Shaping a minibinder for a lipocalin-like domain

Let us begin with a tryptophan. It sits in a loop of our target, a lipocalin-like domain-containing protein, at a site it shares with a tyrosine, a methionine and many acidic side chains.

Here is the target: MKDYIGTWRITEMDQWDMDYIDMESPGRIVIDKNGQGKIHFGAVDVEIDCRLESHGGGARLGFSFEGNDECDPVSGRGWALIDGEEMAGHIFFHLGDDSEFKAKRQNKKPLRSAE

And here is the starting minibinder, 92 residues long: SFKNSKFLKTKEGKNLVELRDKIFDKDLPFKGQSRKQSSLIFKALKGFIEKYSLEDFKEFVEEQLKKSDSKLFKKRVKFVVKYIIKQKVKNE

The two are predicted to dock like this:
């Protein structure tokens, strides 16, 4: 799990374009040292609970989430894999839609003009 | 205005009109529909402001809000407009 800790900038989702993903603020996945974190994209703001899980003879990060999509309470699950600075995964909304996602590790604090 | 009528006949404009006219009475909340609705509204309104001035955009938005009786449509439009204007200012 240590390799998953950090801030990950969402670079792609198969269900939504980047204009929507970044509508409110840059889409991101944050994973902290306690296996908790947050996901934001579009109007979605959720808290996540992460743990390593076995898959296909290896490990991947599994997570569940709950929070809001604009005014609507939402929950669901997903998984992520990393390869160096790249993340790929899938998010599933409970009784709702699902999407693949890709993200890139955010290693630097952004300059204020880039906000 | 003529700009508004012309834009509403484009693909993005037709999507916006459909949401404006249908989301109120016939579209019960479907699971996942809020993200789809907000993304379609965002794409239409962003498309408009990319072609026309900020003043034209504000007039267009007011017209769409006046033509709707849907509290849900108005709420999603107002939510999206905040971020379109914020992005416009940031990029200038």
């Amino acid at each position: 799990m240590k390799d998953y800790i950090g801030t990950w900038r969402i670079t792609e989702m198969d269900q939504w374009d980047m204009d929507y993903i970044d509508m409110e603020s840059p889409g991101r996945i944050v994973i902290d040292k306690n296996g908790q974190g947050k996901i934001h994209f579009g109007a979605v703001d959720v808290e996540i609970d992460c743990r390593l899980e076995s898959h296909g003879g290896g490990a991947r990060l599994g997570f569940s989430f709950e929070g809001n999509d604009e005014c609507d309470p939402v929950s669901g699950r997903g998984w992520a894999l990393i390869d160096g600075e790249e993340m790929a995964g899938h998010i599933f909304f409970h009784l709702g839609d699902d999407s693949e996602f890709k993200a890139k590790r955010q290693n630097k604090k952004p300059l204020r003009s880039a906000e | 205005s003529f700009k508004n009528s012309k834009f509403l006949k484009t693909k993005e404009g037709k999507n916006l009109v459909e949401l404006r006219d249908k989301i109120f009475d016939k579209d019960l909340p479907f699971k996942g529909q809020s993200r789809k609705q907000s993304s379609l509204i965002f794409k239409a309104l962003k498309g408009f402001i990319e072609k026309y001035s900020l003043e034209d955009f504000k007039e267009f938005v007011e017209e769409q809000l006046k033509k709707s009786d849907s509290k849900l449509f108005k709420k999603r439009v107002k939510f999206v407009v905040k971020y379109i204007i914020k992005q416009k200012v940031k990029n200038e």

The structures we discuss are computed, and every effect on binding is a prediction drawn from them, with nothing measured.

The binder meets the target with helices 3 and 5. From helix 3, Arg35 lies against that tryptophan, the target's Trp16, while Ser39 and Phe42 rest on the target's Tyr20. From helix 5, Phe79 and Tyr83 reach the target's Met23 and Glu24, respectively. All mutations are in the binder, and each design is made from, and compared with, the best design so far.

1. We first try Val89Lys, in helix 5, where the valine has no lasting contact with the target. The mutation is predicted to be neutral. The model cannot place this design with confidence, so we cannot say what the lysine does, and we keep the starting design.

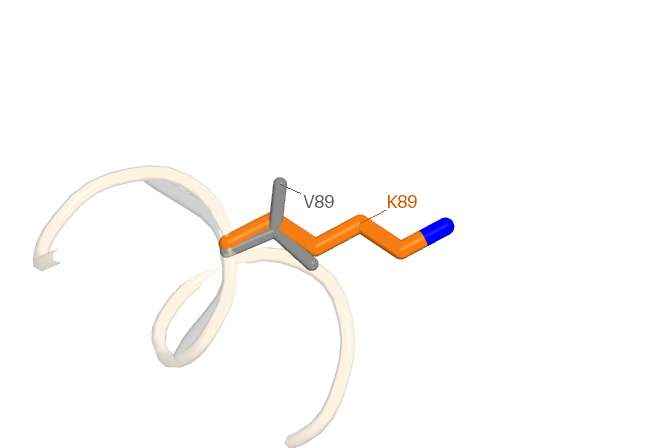
Val89Lys is laid onto the earlier pose, with the old side chain gray and the new one orange; target residues, blue in these close-ups, are too distant to appear here. In every panel, a dashed line is a polar contact in that particular model; only those that persist from model to model count as bonds in the text.

2. Next come Arg35Asn, Phe42Tyr, Gln87Ile and Lys90Phe. Arg35 lies against the target's Trp16, Val44 and Phe93 and forms salt bridges with its Asp69 and Asp97. Phe42 covers the target's Asp19, Tyr20 and Met23, Gln87 hydrogen-bonds to that methionine's backbone, and Lys90 has no regular partner. Together, the mutations are expected to hurt, and no reliable pose emerges. A short, neutral asparagine probably cannot replace the arginine's reach and charge, though the other mutations may contribute.

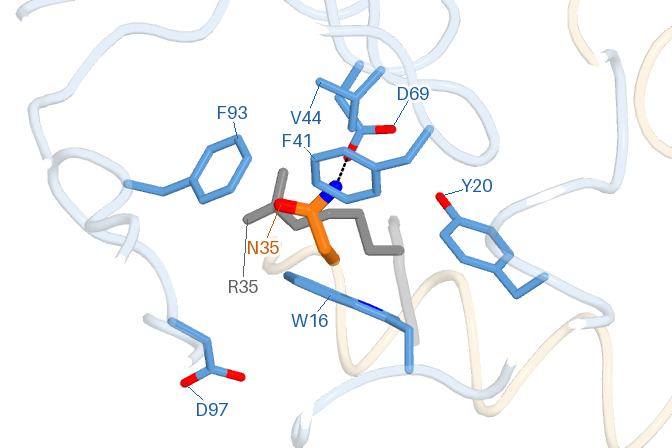
Arg35Asn is shown among target residues including Trp16, Asp69, Phe93 and Asp97.

3. Now Arg35Asn comes with Gly32Asn, Phe42Leu and Lys90Arg. Gly32, in a loop, just brushes the target's Asp97, and the other residues sit as we have just described. This design is less likely to bind, by the model, and its placement is uncertain. Losing Arg35 is again a plausible cause, but both designs that remove it also alter positions 42 and 90.

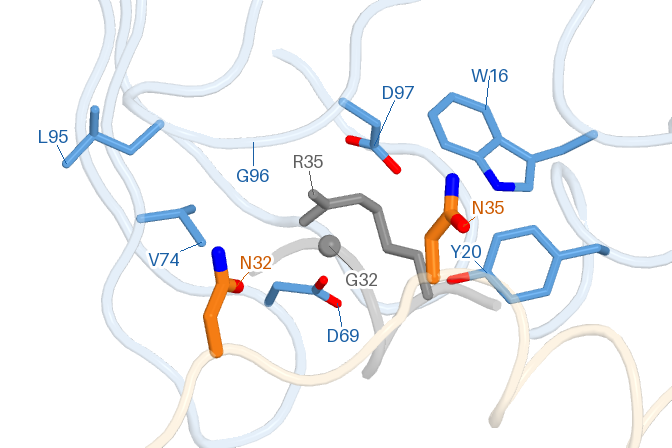
Arg35Asn and Gly32Asn are laid onto the earlier pose near the target's Trp16, Asp69, Gly96 and Asp97.

4. Consider Asp21Asn, Gln37Tyr, Phe48Tyr and Phe79Lys. Of the residues replaced, only Phe79 consistently touches the target, at Met23, Ala43 and Glu70. The set is predicted to be deleterious, and there is no dependable pose to inspect. Lysine might seem a natural partner for a glutamate, but it may give up useful ring packing. We cannot separate that from the other mutations.

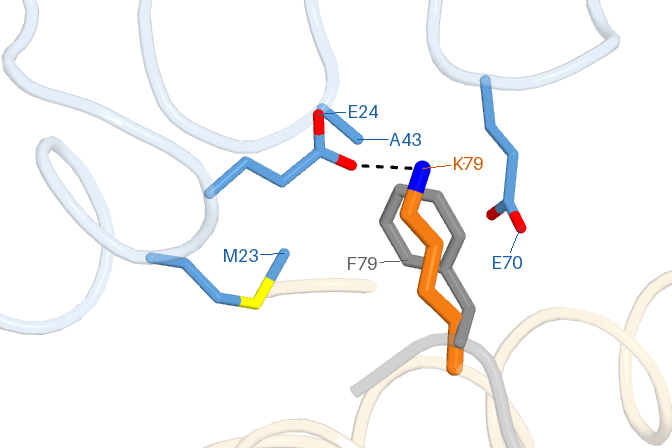
Phe79Lys is shown with the target's Met23, Glu24, Ala43 and Glu70.

5. Here we combine Asp21Glu, Gly32Ser, Phe42Val and Arg76Lys. Asp21 has no regular target partner, Gly32 grazes the target's Asp97, Phe42 covers its Asp19, Tyr20 and Met23, and Arg76 forms a salt bridge with its Glu70. The combination is predicted to be strongly beneficial. Ser32 now rests against the target's Gly96, and Val42 keeps the phenylalanine's partners with less bulk. Neither Glu21 nor Lys76 holds a contact, so the gain comes despite a lost salt bridge. Perhaps the loop and helix 3 settle more comfortably, but no single mutation can take the credit. We carry all four forward.

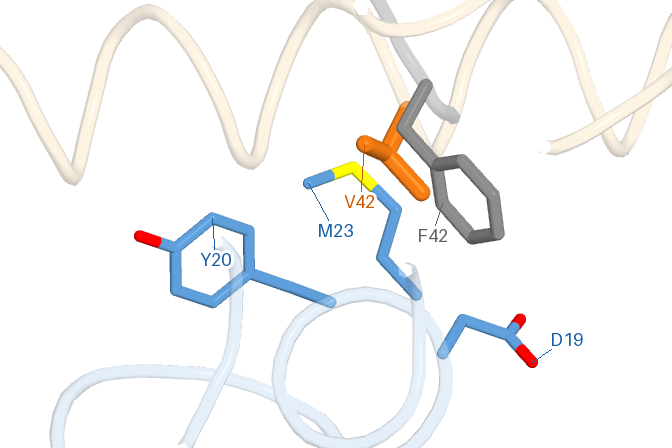
Phe42Val is shown beside the target's Asp19, Tyr20 and Met23.

6. What if we reverse just one, with Val42Phe, where the valine touches the target's Asp19, Tyr20 and Met23? The reversal is predicted to be tolerated, with essentially no change. The ring meets the same partners, while the binder's Ser38 gains a hydrogen bond to the target's Glu70 and Phe79 loses its packing against the target's Met23. Valine alone therefore seems not to explain the previous gain. The best design so far keeps Val42.

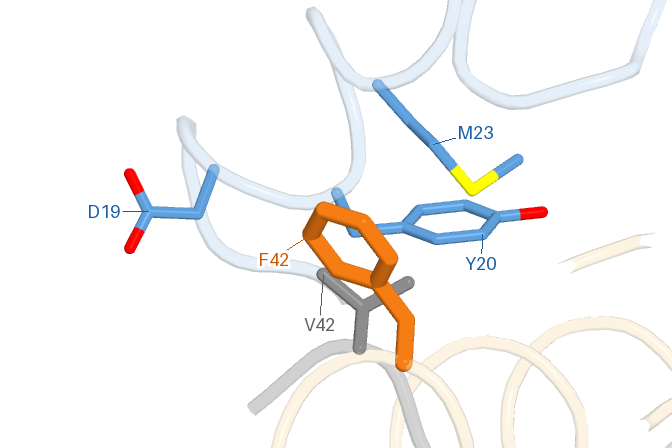
Val42Phe is shown beside the target's Asp19, Tyr20 and Met23.

7. One helical turn away, we try Ser39Asn. The serine rests against the target's Tyr20. This mutation is expected to help. Asn39 keeps that contact, reaches the target's Trp16 and Asp17, and hydrogen-bonds to both the side chain and backbone of Asp17. The binder's Lys43 also settles against that aspartate. The likely reason is that the longer amide reaches polar partners that serine cannot. This becomes the best design so far.

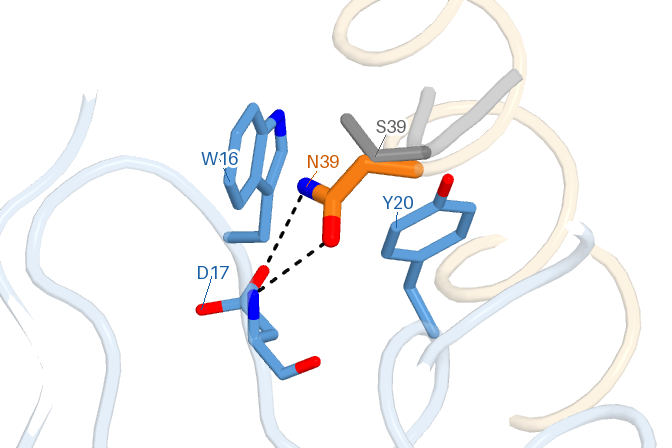
Ser39Asn is shown with the target's Trp16, Asp17 and Tyr20.

8. From there we try Val42Phe, again replacing the valine that lies on the target's Asp19, Tyr20 and Met23. The mutation is predicted to be highly damaging, and the model finds no convincing pose. Notice that the same mutation is neutral beside Ser39. Perhaps asparagine and phenylalanine crowd each other around the target's Tyr20, so that what suits one position depends on its neighbor.

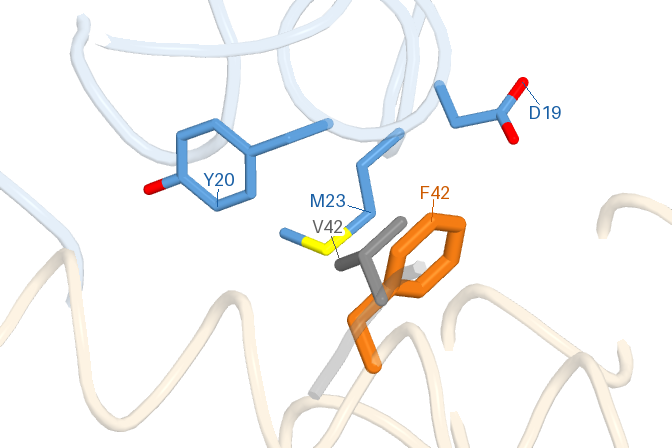
Val42Phe is drawn with the target's Asp19, Tyr20 and Met23.

9. Our next design carries Ser32Thr, Lys36Arg, Val80Gln and Gln87Met. Ser32 sits against the target's Gly96, Lys36 grazes its Trp16, Val80 grazes its Met23, and Gln87 hydrogen-bonds to that methionine's backbone. By the model, this design is far less likely to bind. Methionine cannot donate glutamine's hydrogen bond, but without a trustworthy pose we cannot assign the loss to any one mutation.

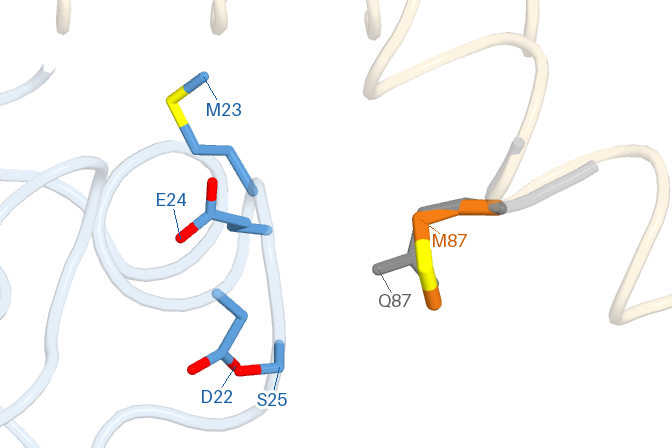
Gln87Met is laid onto the earlier pose beside the target's Asp22, Met23, Glu24 and Ser25.

10. In the binder's loop, Lys31Ile replaces a lysine with no persistent target contact. The mutation is expected to hurt. Ile31 makes only glancing contact with the target's Leu95, and Asn39 loses its packing against the target's Asp17. So light a hydrophobic touch probably does not repay the disturbance along helix 3.

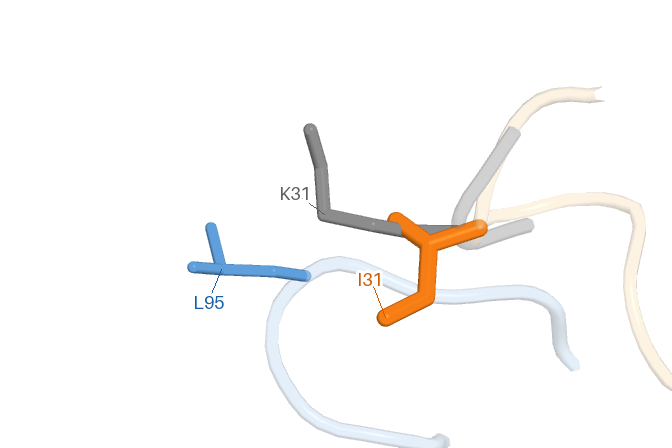
Lys31Ile is shown near the target's Leu95.

11. Now take Asn39Ser, Val42Phe, Lys71Glu and Phe79Lys. Asn39 engages the target's Trp16, Asp17 and Tyr20; Val42 its Asp19, Tyr20 and Met23; and Phe79 its Met23, Ala43 and Glu70. Lys71 has no regular partner. The set is predicted to be severely deleterious, and its pose is unresolved. Giving up the asparagine's hydrogen bonds probably accounts for part of this, and losing the ring at position 79 may add to it.

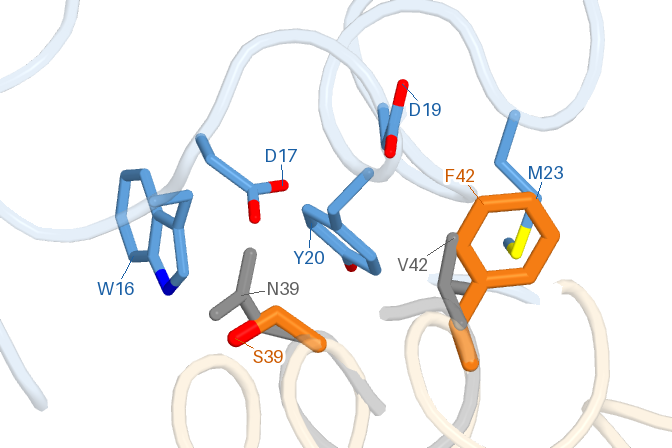
Val42Phe and Asn39Ser are shown with the target's Trp16, Asp17, Asp19, Tyr20 and Met23.

12. This time Asn39Ser and Phe79Lys accompany Lys14Gln and Lys76Val. Asn39 and Phe79 have the contacts just described, and neither original lysine steadily touches the target. This design is much less likely to bind, by the model, and cannot be placed reliably. The mutations it shares with the previous design are the natural suspects, although Phe79Lys has not been tested alone.

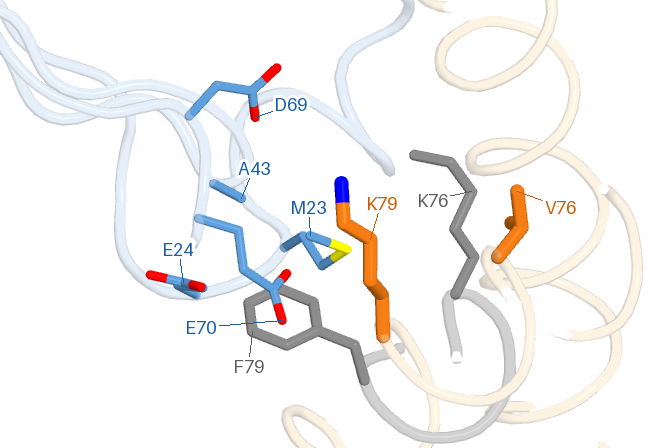
Phe79Lys and Lys76Val are shown with the target's Met23, Glu24, Ala43, Asp69 and Glu70.

13. Back at the tryptophan, Lys36Ile replaces a helix 3 lysine that only skims the target's Trp16. The mutation is expected to hurt a great deal. Isoleucine touches the ring just as lightly, and Asn39 loses its packing against the target's Asp17. The lysine's positive charge may matter near this acidic surface even without a salt bridge.

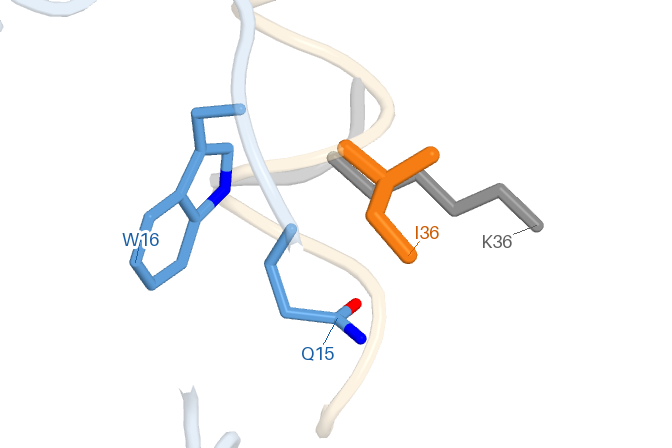
Lys36Ile is shown beside the target's Gln15 and Trp16.

14. Lys36Tyr puts an aromatic ring in place of the same lysine at the edge of the target's Trp16. It is predicted to be very damaging. The tyrosine merely brushes the target's Gln15, Trp16 and Asp97, and the binder's Lys43 no longer rests on the target's Asp17. Both replacements remove a charge without gaining firm packing, a possible common cause, though the contacts hardly explain losses this large.

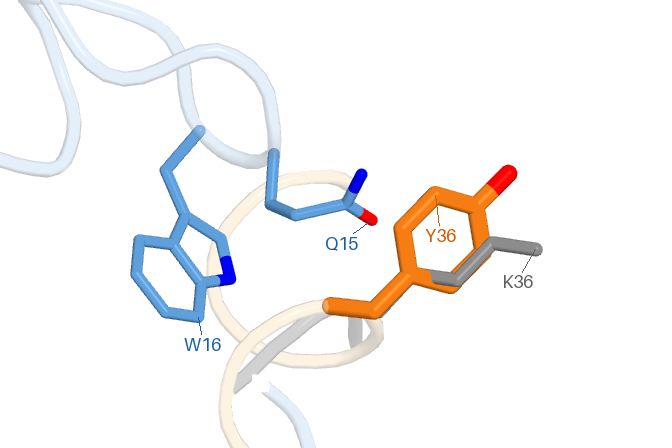
Lys36Tyr is shown beside the target's Gln15 and Trp16.

15. We now alter both contact helices with Ser38Gly, Lys43Phe, Lys75Arg and Tyr83Arg. In the best design so far, Ser38 touches the target's Tyr20, Lys43 its Asp17 and Lys75, faintly, its Glu70. Tyr83 lies across the target's Met23 and Glu24, hydrogen-bonding to the latter. The combination is predicted to be strongly deleterious, and no clear pose is found. Glycine may loosen the helix, phenylalanine is a poor partner for aspartate, and arginine lacks the tyrosine's ring; any of these could contribute.

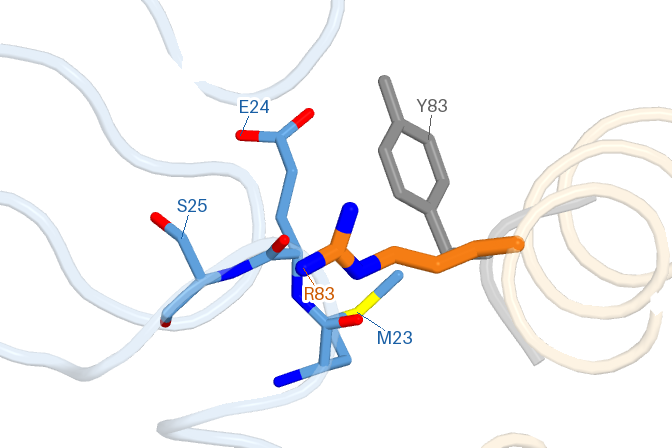
Tyr83Arg is laid onto the earlier pose near the target's Met23, Glu24 and Ser25.

16. Phe79His changes the ring that lies against the target's Met23, Ala43 and Glu70. The mutation is predicted to be advantageous. Histidine gives up the alanine contact, keeps the others, and hydrogen-bonds to the target's Glu24 and Glu70. The binder's Arg35 also gains packing against the target's Val44. A polar ring seems to suit this spot, offering the methionine a flat face, which lysine lacks, and the glutamates hydrogen bonds, which phenylalanine cannot. We carry His79 forward.

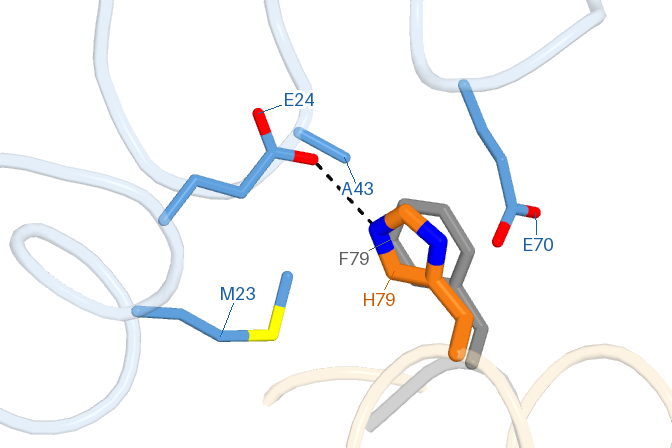
Phe79His is shown with the target's Met23, Glu24, Ala43 and Glu70.

17. Nearby in helix 5, Lys76Asn replaces a lysine that now lightly touches the target's Glu70. The model makes this design far less likely to bind. Asn76 holds no contact and the binder shifts, so that Ser32 leaves the target's Gly96 and Arg35 loses packing against its Tyr20 and Val44. A long, positive side chain here, whether arginine or lysine, may help orient the binder over the acidic loop.

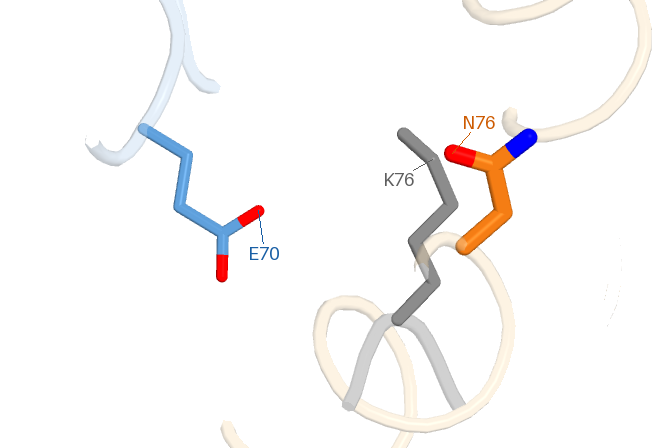
Lys76Asn is shown near the target's Glu70.

18. Val80Ile slightly enlarges a helix 5 residue that grazes the target's Met23. The mutation is predicted to be neutral. Isoleucine sits more fully against the methionine, but the added contact apparently brings no net benefit, and we keep Val80.

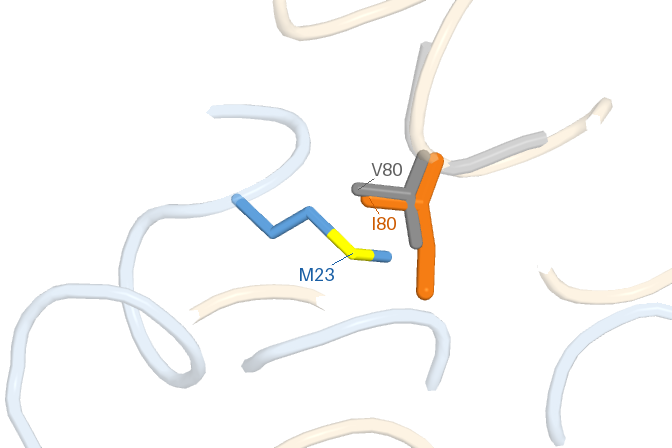
Val80Ile is shown beside the target's Met23.

The best design overall is design 16, which is far more likely to bind than the starting design, by the model. It carries Asp21Glu, Gly32Ser, Ser39Asn, Phe42Val, Arg76Lys and Phe79His, and its interface is predicted with confidence.

Here is its sequence: SFKNSKFLKTKEGKNLVELREKIFDKDLPFKSQSRKQSNLIVKALKGFIEKYSLEDFKEFVEEQLKKSDSKLFKKKVKHVVKYIIKQKVKNE

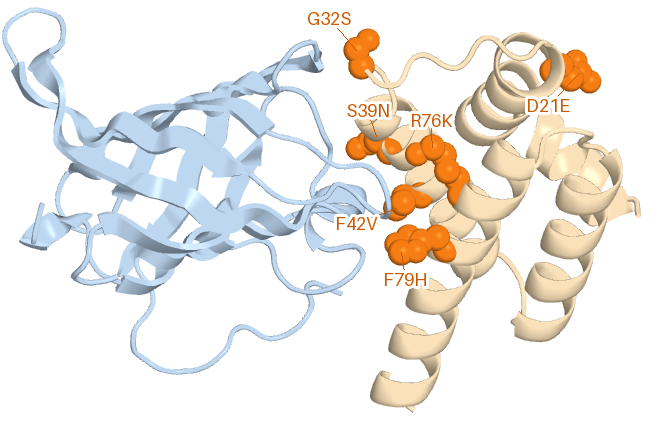
The final complex is shown with the target pale blue, the binder pale orange and the side chains that differ from the start as orange spheres.

So what does this target want? The predictions favor side chains that combine packing with polar bonds to its acidic residues. On binder helix 3, that means arginine at 35, lying against the target's Trp16 and pairing with its Asp69 and Asp97; asparagine at 39, hydrogen-bonding to its Asp17; and a compact valine at 42, over its Tyr20 and Met23. The binder's Ser32 and Ser38 add close contacts, while its Lys43 and Lys46 pair with the target's Asp19. On helix 5, the predictions favor polar rings, with histidine at 79 between the target's Glu24 and Glu70, and tyrosine at 83 over its Met23 and Glu24.

The predictions argue against phenylalanine at binder position 42 once Asn39 is present, and against trading the lysines at 31, 36 and 76 for the uncharged residues tried, however little those lysines touch. They also disfavor designs with asparagine at 35 or lysine at 79, although that evidence comes only from mutations made in combination.